The target is N-acetylglutamate synthase from Pseudomonadota.

Target sequence: MAVWTECEMATLFYSGEEASEHYRCTVKIDDERIIVEYEDGYGGTIQYLGENQRNGHFLLTSAQVKGRASLHRFPDSSILEGSWIEEGERGMWRIELAGEISCV

Starting binder: NLSEEEKRELYFIYFEELDELFDIVSYGNLSDEEIEKLGEEVAKKFEKDAVYAMILQRVTFDLLKLYSNKKAKLFAEVIVDRLMDFLIEWARNN

The two are predicted to dock like this:
Amino acid sequence: MAVWTECEMATLFYSGEEASEHYRCTVKIDDERIIVEYEDGYGGTIQYLGENQRNGHFLLTSAQVKGRASLHRFPDSSILEGSWIEEGERGMWRIELAGEISCV
Amino acid sequence: NLSEEEKRELYFIYFEELDELFDIVSYGNLSDEEIEKLGEEVAKKFEKDAVYAMILQRVTFDLLKLYSNKKAKLFAEVIVDRLMDFLIEWARNN
């Protein structure tokens, strides 16, 4: 399992007046799954869990925010990119992977 | 398979082309329906190859940061929703 603990997430909303929001997040990836975790600003942790679909594609959900999302990563890239839906909100997101921790 | 330099070159080409369309969408006289149709036409050109679709999605993200108005958001939403549907289906079949 590869783990990055110092990732930067940027989100864009299709609705509303806000341009973007930024979060520090942790990303974990192996052959089977992806986990994206970040703080909600109220002391809680939001988690997106997903399957590794192959070819750098990931499909994710979050029970906490009733979210569905996707991410794609080009081979050897440090960037994940995709879209998200949370109840009545929709948009795009981008995650820059950083702070990799090696277990071996 | 595209090299990192080829991907970068495509990014800049697509950025210049879509920047012109974002300008027309943002400041022109297009109705919401015309904007939606234009977005669908743009996405159709790229939904045949996953690498090109992802580059267009990257360009769209960057341009939406510059054109954060309501019409640009509608245009970007149409493009990205169609590309995302394509990429999900592509990943399931490849």

All structures here are predicted, and every binding outcome is computed from them rather than measured.

## Round 1: F61G

According to the prediction, F61G binds far worse than the reference, the best design so far, which for now is the starting binder. In binder helix 3, F61 lies against the target's L12, M92, W93 and R94. Glycine only grazes L12 and M92, and binder L64 loses L12 too. Removing the ring probably empties a central hydrophobic contact, and glycine may also weaken the helix.

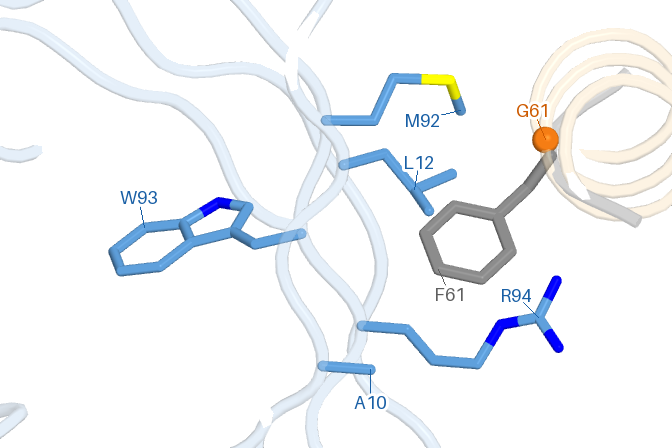
F61G near target L12, M92, W93 and R94, with the old side chain gray, the new one orange and target residues blue. Only one of the repeated predictions is pictured each time, with dashes for its possible hydrogen bonds; the text counts only contacts that most of the models share.

## Round 2: F61L/D81Q

The modeled complex suggests that F61L/D81Q greatly loosens binding. These swaps shrink the F61 ring to a leucine and neutralize D81, helix 4's salt-bridge partner for target R90. No reliable pose emerges, so we cannot read the new contacts or apportion the loss.

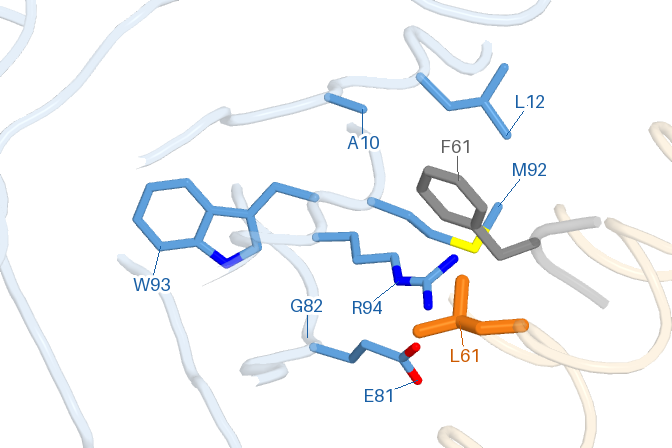
F61L with target L12, M92, W93 and R94.

## Round 3: D81E

Let's talk about D81E, which leaves predicted binding about the same. The longer glutamate keeps the salt bridge to target R90 and also rests against it, so either acid seems to serve. The reference keeps D81.

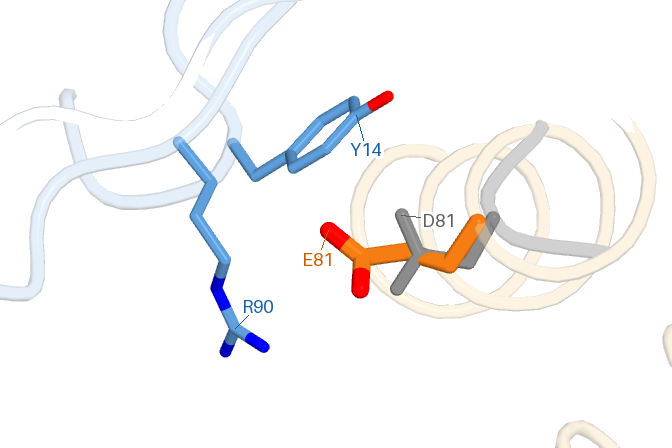
D81E with target Y14 and R90.

## Round 4: L87N

Assuming the binder acquires L87N, the complex is expected to be much less stable. L87, in helix 4, only brushes target H57, and asparagine actually makes fuller contact, so the contacts don't explain the loss. Leucine's hydrophobicity and helix preference may support the binder's own fold.

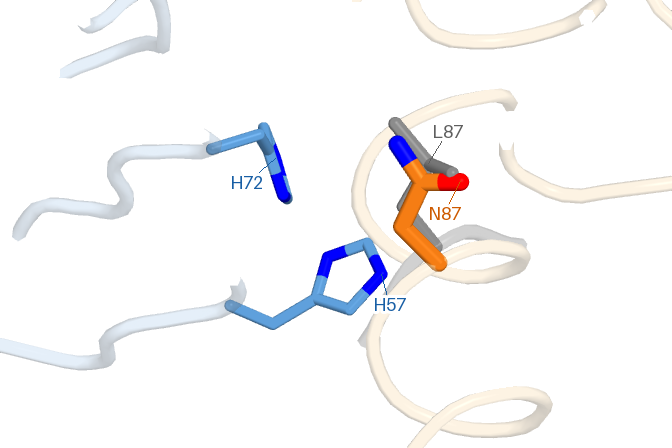
L87N with target H57 and H72.

## Round 5: Y67F

In silico, Y67F is on par with the reference in affinity. Neither ring at this binder loop position touches the target consistently. Binder R58 loses its backbone hydrogen bond to target R94 at no apparent cost, and the swap is not kept.

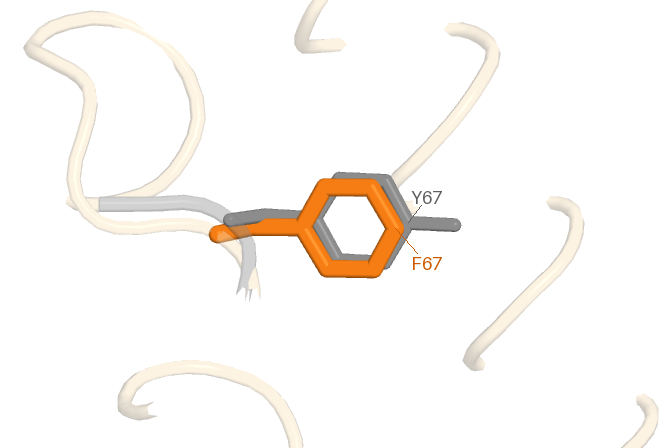
Y67F, with no target residue close enough to draw.

## Round 6: I13E/K73R

Predicted affinity after I13E/K73R improves, and this becomes the reference. Position 13, in helix 1, makes no lasting target contact either way. In helix 4, K73 lies against target Y14 and hydrogen-bonds to the backbone of G16 and E18. Arginine keeps these, adds backbone bonds to F13 and S15, and rests on S15. Its several hydrogen-bond donors plausibly suit this loop's carbonyls, though neither swap is tested alone.

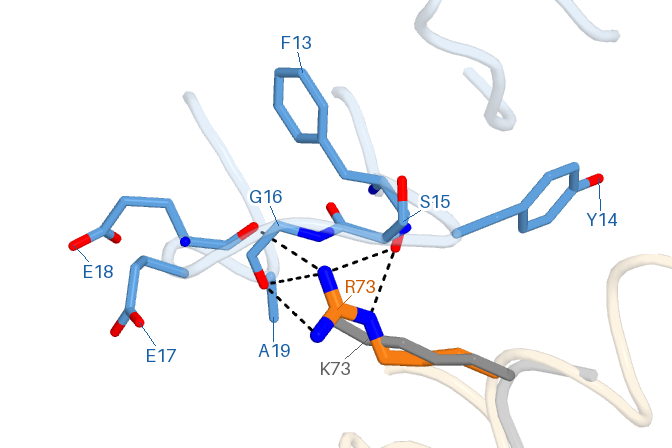
K73R with target F13, Y14, S15, G16 and E18.

## Round 7: M84D

According to the prediction, M84D binds better than the reference, so it is carried forward. Methionine in helix 4 rests on target G82, whereas aspartate hydrogen-bonds to S70, H72 and S83. Two hydroxyls and an imidazole are natural partners for a carboxylate, which likely explains the gain.

The surrounding fit shifts too. Binder E77, I88 and A91 gain packing on target R90, H72 and Q53, respectively, while binder Q57 loses its bond to G82 and R73 lets go of S15.

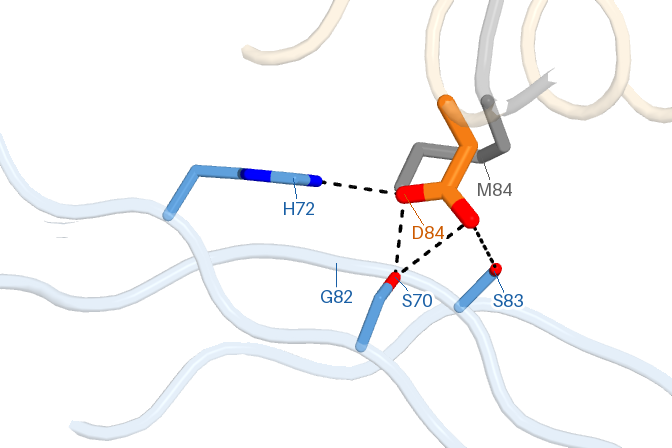
M84D with target S70, H72, G82 and S83.

## Round 8: D84Y/L87N

The modeled complex suggests that D84Y/L87N loosens binding sharply. Tyrosine trades the aspartate's hydrogen bonds for packing on target A69, S70 and I85. L87 now lies against target H57 and H72, but asparagine just skims H57. Since L87N was damaging by itself, we cannot tell how much the tyrosine costs.

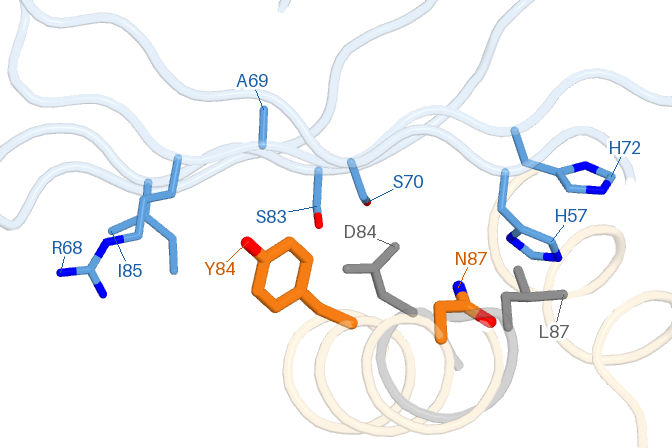
D84Y/L87N with target H57, A69, S70, H72 and I85.

## Round 9: A76D

Let's talk about A76D, which makes no real difference to predicted binding. Alanine in helix 4 hardly reaches target Y14, while aspartate packs against it and forms a hydrogen bond. Binder A91 and R92, however, lose their backbone bonds to target R54. These changes may cancel, and A76 stays.

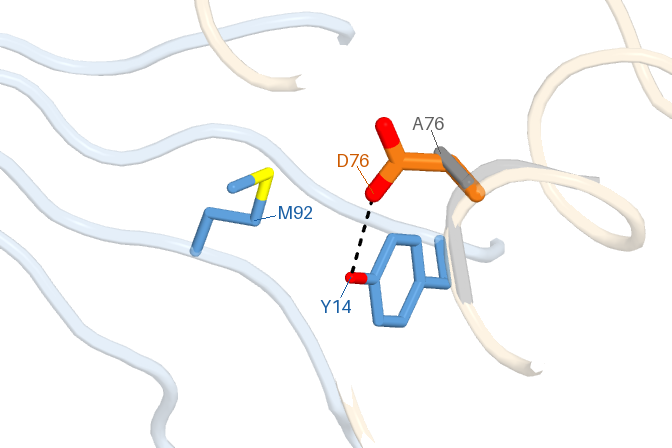
A76D with target Y14 and M92.

## Round 10: R58H

Assuming the binder acquires R58H, the modeled complex is about as stable as before. R58, in helix 3, lies against target F74 and salt-bridges to E81, but also sits near the positive R94. Histidine gives up F74 and the salt bridge, and hydrogen-bonds to both E81 and R94. Relief from charge repulsion may offset what is lost. The reference keeps R58.

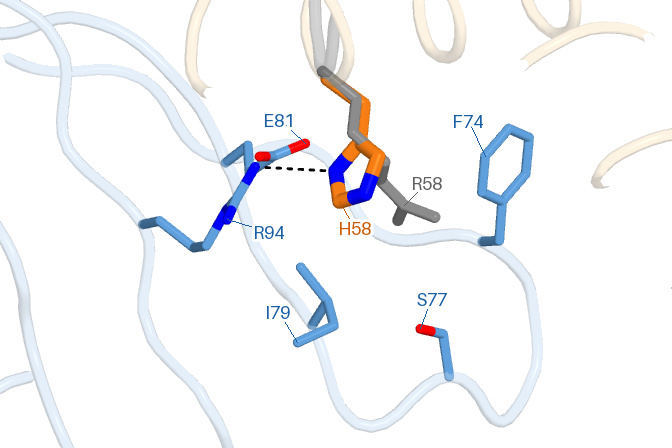
R58H with target F74, E81 and R94.

## Round 11: E77I/R92Q

In silico, the affinity of E77I/R92Q falls far below the reference. Both positions are in helix 4. Isoleucine still touches target Y14 and R90 but cannot make E77's salt bridge to R90. Glutamine only brushes target Q53 and L59, and the backbone bonds from binder 91 and 92 to R54 disappear. A hydrophobic, β-branched residue may fit poorly in a helix facing arginine, but the pair doesn't isolate that.

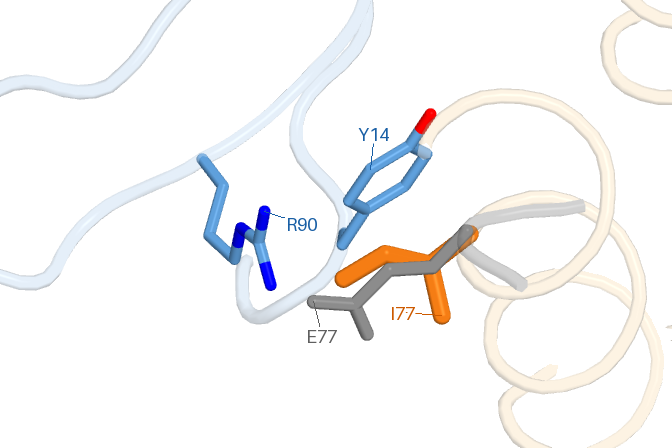
E77I with target Y14 and R90.

## Round 12: A50L

Predicted affinity after A50L is reduced. Either residue at this helix 3 position only grazes target H57. Binder Q57 gains a bond to the backbone of target E81, but binder E77, L87 and A91 lose packing on R90, H57 and Q53, respectively. The extra bulk may nudge helix 4 out of place.

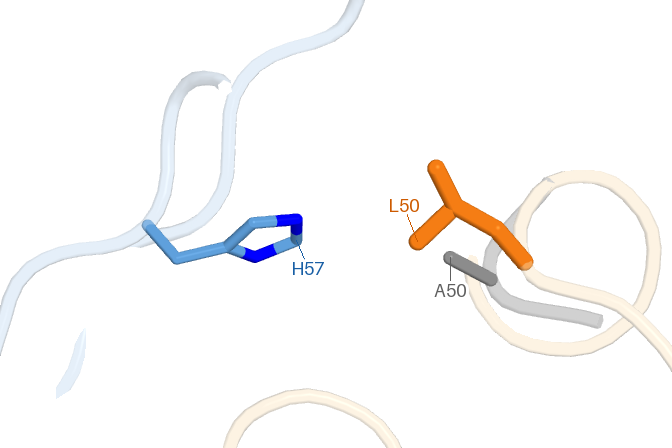
A50L with target H57.

## Round 13: Y52H/R58H

According to the prediction, Y52H/R58H binds much as the reference does, and neither swap is kept. Position 52, in helix 3, stays clear of the target with either ring. H58 again replaces arginine's salt bridge with hydrogen bonds to target E81 and R94.

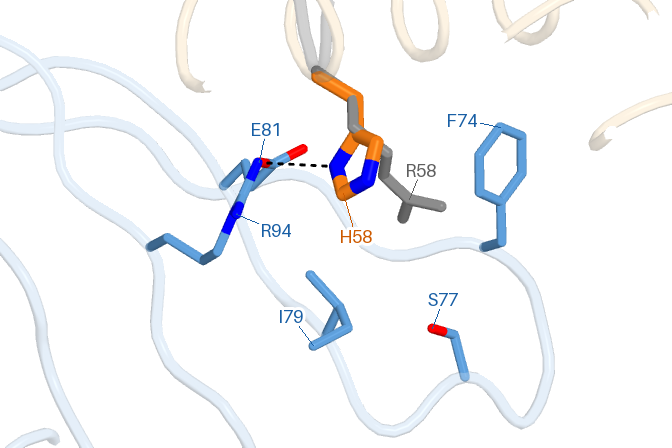
R58H from the Y52H/R58H variant, with target F74, E81 and R94.

## Round 14: V51A/R58H

The modeled complex suggests that V51A/R58H leaves binding essentially unchanged. Alanine in helix 3 still reaches target F74, as valine does, and H58 repeats its bonds to E81 and R94. A methyl group seems enough at 51, but the reference stands.

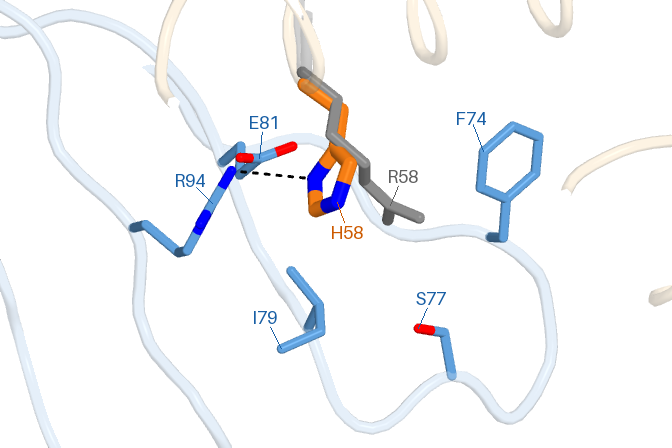
R58H from the V51A/R58H variant, with target F74, E81 and R94.

## Round 15: A91S

Let's talk about A91S, which neither helps nor hurts predicted binding and is not adopted. Near the end of helix 4, serine keeps alanine's contact with target H57 but loses Q53 and the backbone bond to R54. Binder R92 also releases R54, and binder R73 releases F13. These contacts appear dispensable.

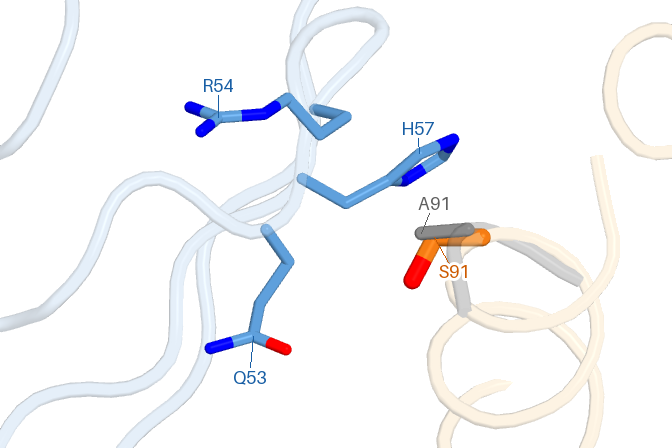
A91S with target Q53, R54 and H57.

## Round 16: V51I

Assuming the binder acquires V51I, the complex is expected to be about as stable as before. Isoleucine sits against target F74 just as valine does, and its extra carbon finds no new partner. V51 stays.

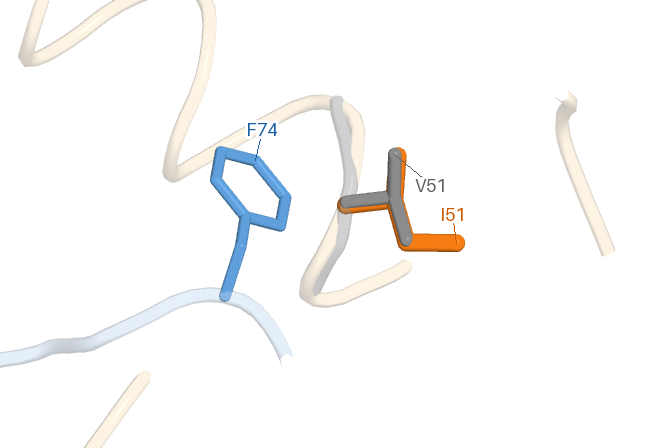
V51I with target F74.

## Round 17: V51A/R82Y

In silico, V51A/R82Y roughly matches the reference in affinity and is not carried forward. Alanine again keeps target F74, and position 82 in helix 4 has no persistent target contact as arginine or tyrosine. Binder L87 slips off target H57 and the backbone bonds to R54 go, without evident penalty.

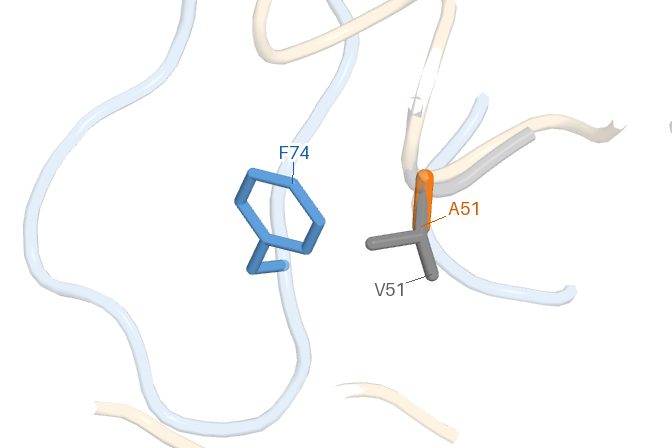
V51A with target F74.

## Round 18: E77Q/R92I

Predicted affinity after E77Q/R92I is about unchanged, so the reference remains. Glutamine keeps target Y14 but loses R90, salt bridge included. Isoleucine just touches target Q53, and the backbone bonds to R54 vanish again. Losing these bonds is therefore unlikely to explain round 11 by itself. The particular replacements there, I77 or Q92, probably matter, though the contacts don't say which.

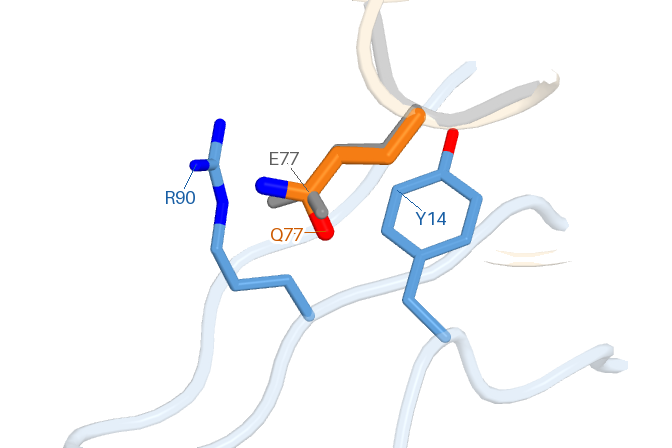
E77Q with target Y14 and R90.

## What the target wants

The best design carries I13E/K73R/M84D. It is predicted to bind far better than the starting binder, with a confidently modeled interface.

Final binder: NLSEEEKRELYFEYFEELDELFDIVSYGNLSDEEIEKLGEEVAKKFEKDAVYAMILQRVTFDLLKLYSNKKARLFAEVIVDRLDDFLIEWARNN

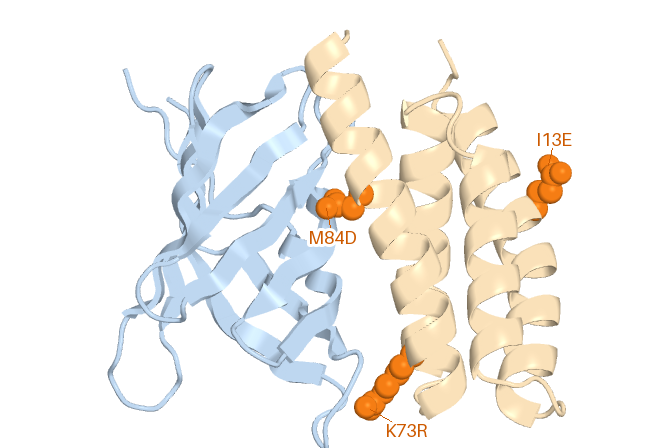
The final complex, with the target pale blue, the binder pale orange and side chains that differ from the start as orange spheres.

The predictions favor a hydrophobic center with well-matched polar groups around it. Binder helix 3 supplies the large F61 ring against target L12, M92, W93 and R94, with L64 alongside. Binder V51, M54 and I55 cover target F74, and alanine, valine or isoleucine all serve at 51. At 58, arginine and histidine engage target E81 about equally well.

On helix 4, the predictions favor aspartate at 84 for the target's S70, H72 and S83, and leucine at 87 beside H57 and H72. Arginine at 73 appears to suit the target backbone around F13 and G16, although its gain came together with I13E. Either acid at 81 pairs with target R90, while 77 tolerates neutral glutamine, at least alongside R92I.

The models argue against glycine at 61, asparagine at 87, the bulkier leucine at 50, and the pairs F61L/D81Q and E77I/R92Q. They give little reward for an added hydrogen bond to target Y14 and little penalty for losing the backbone bonds to target R54.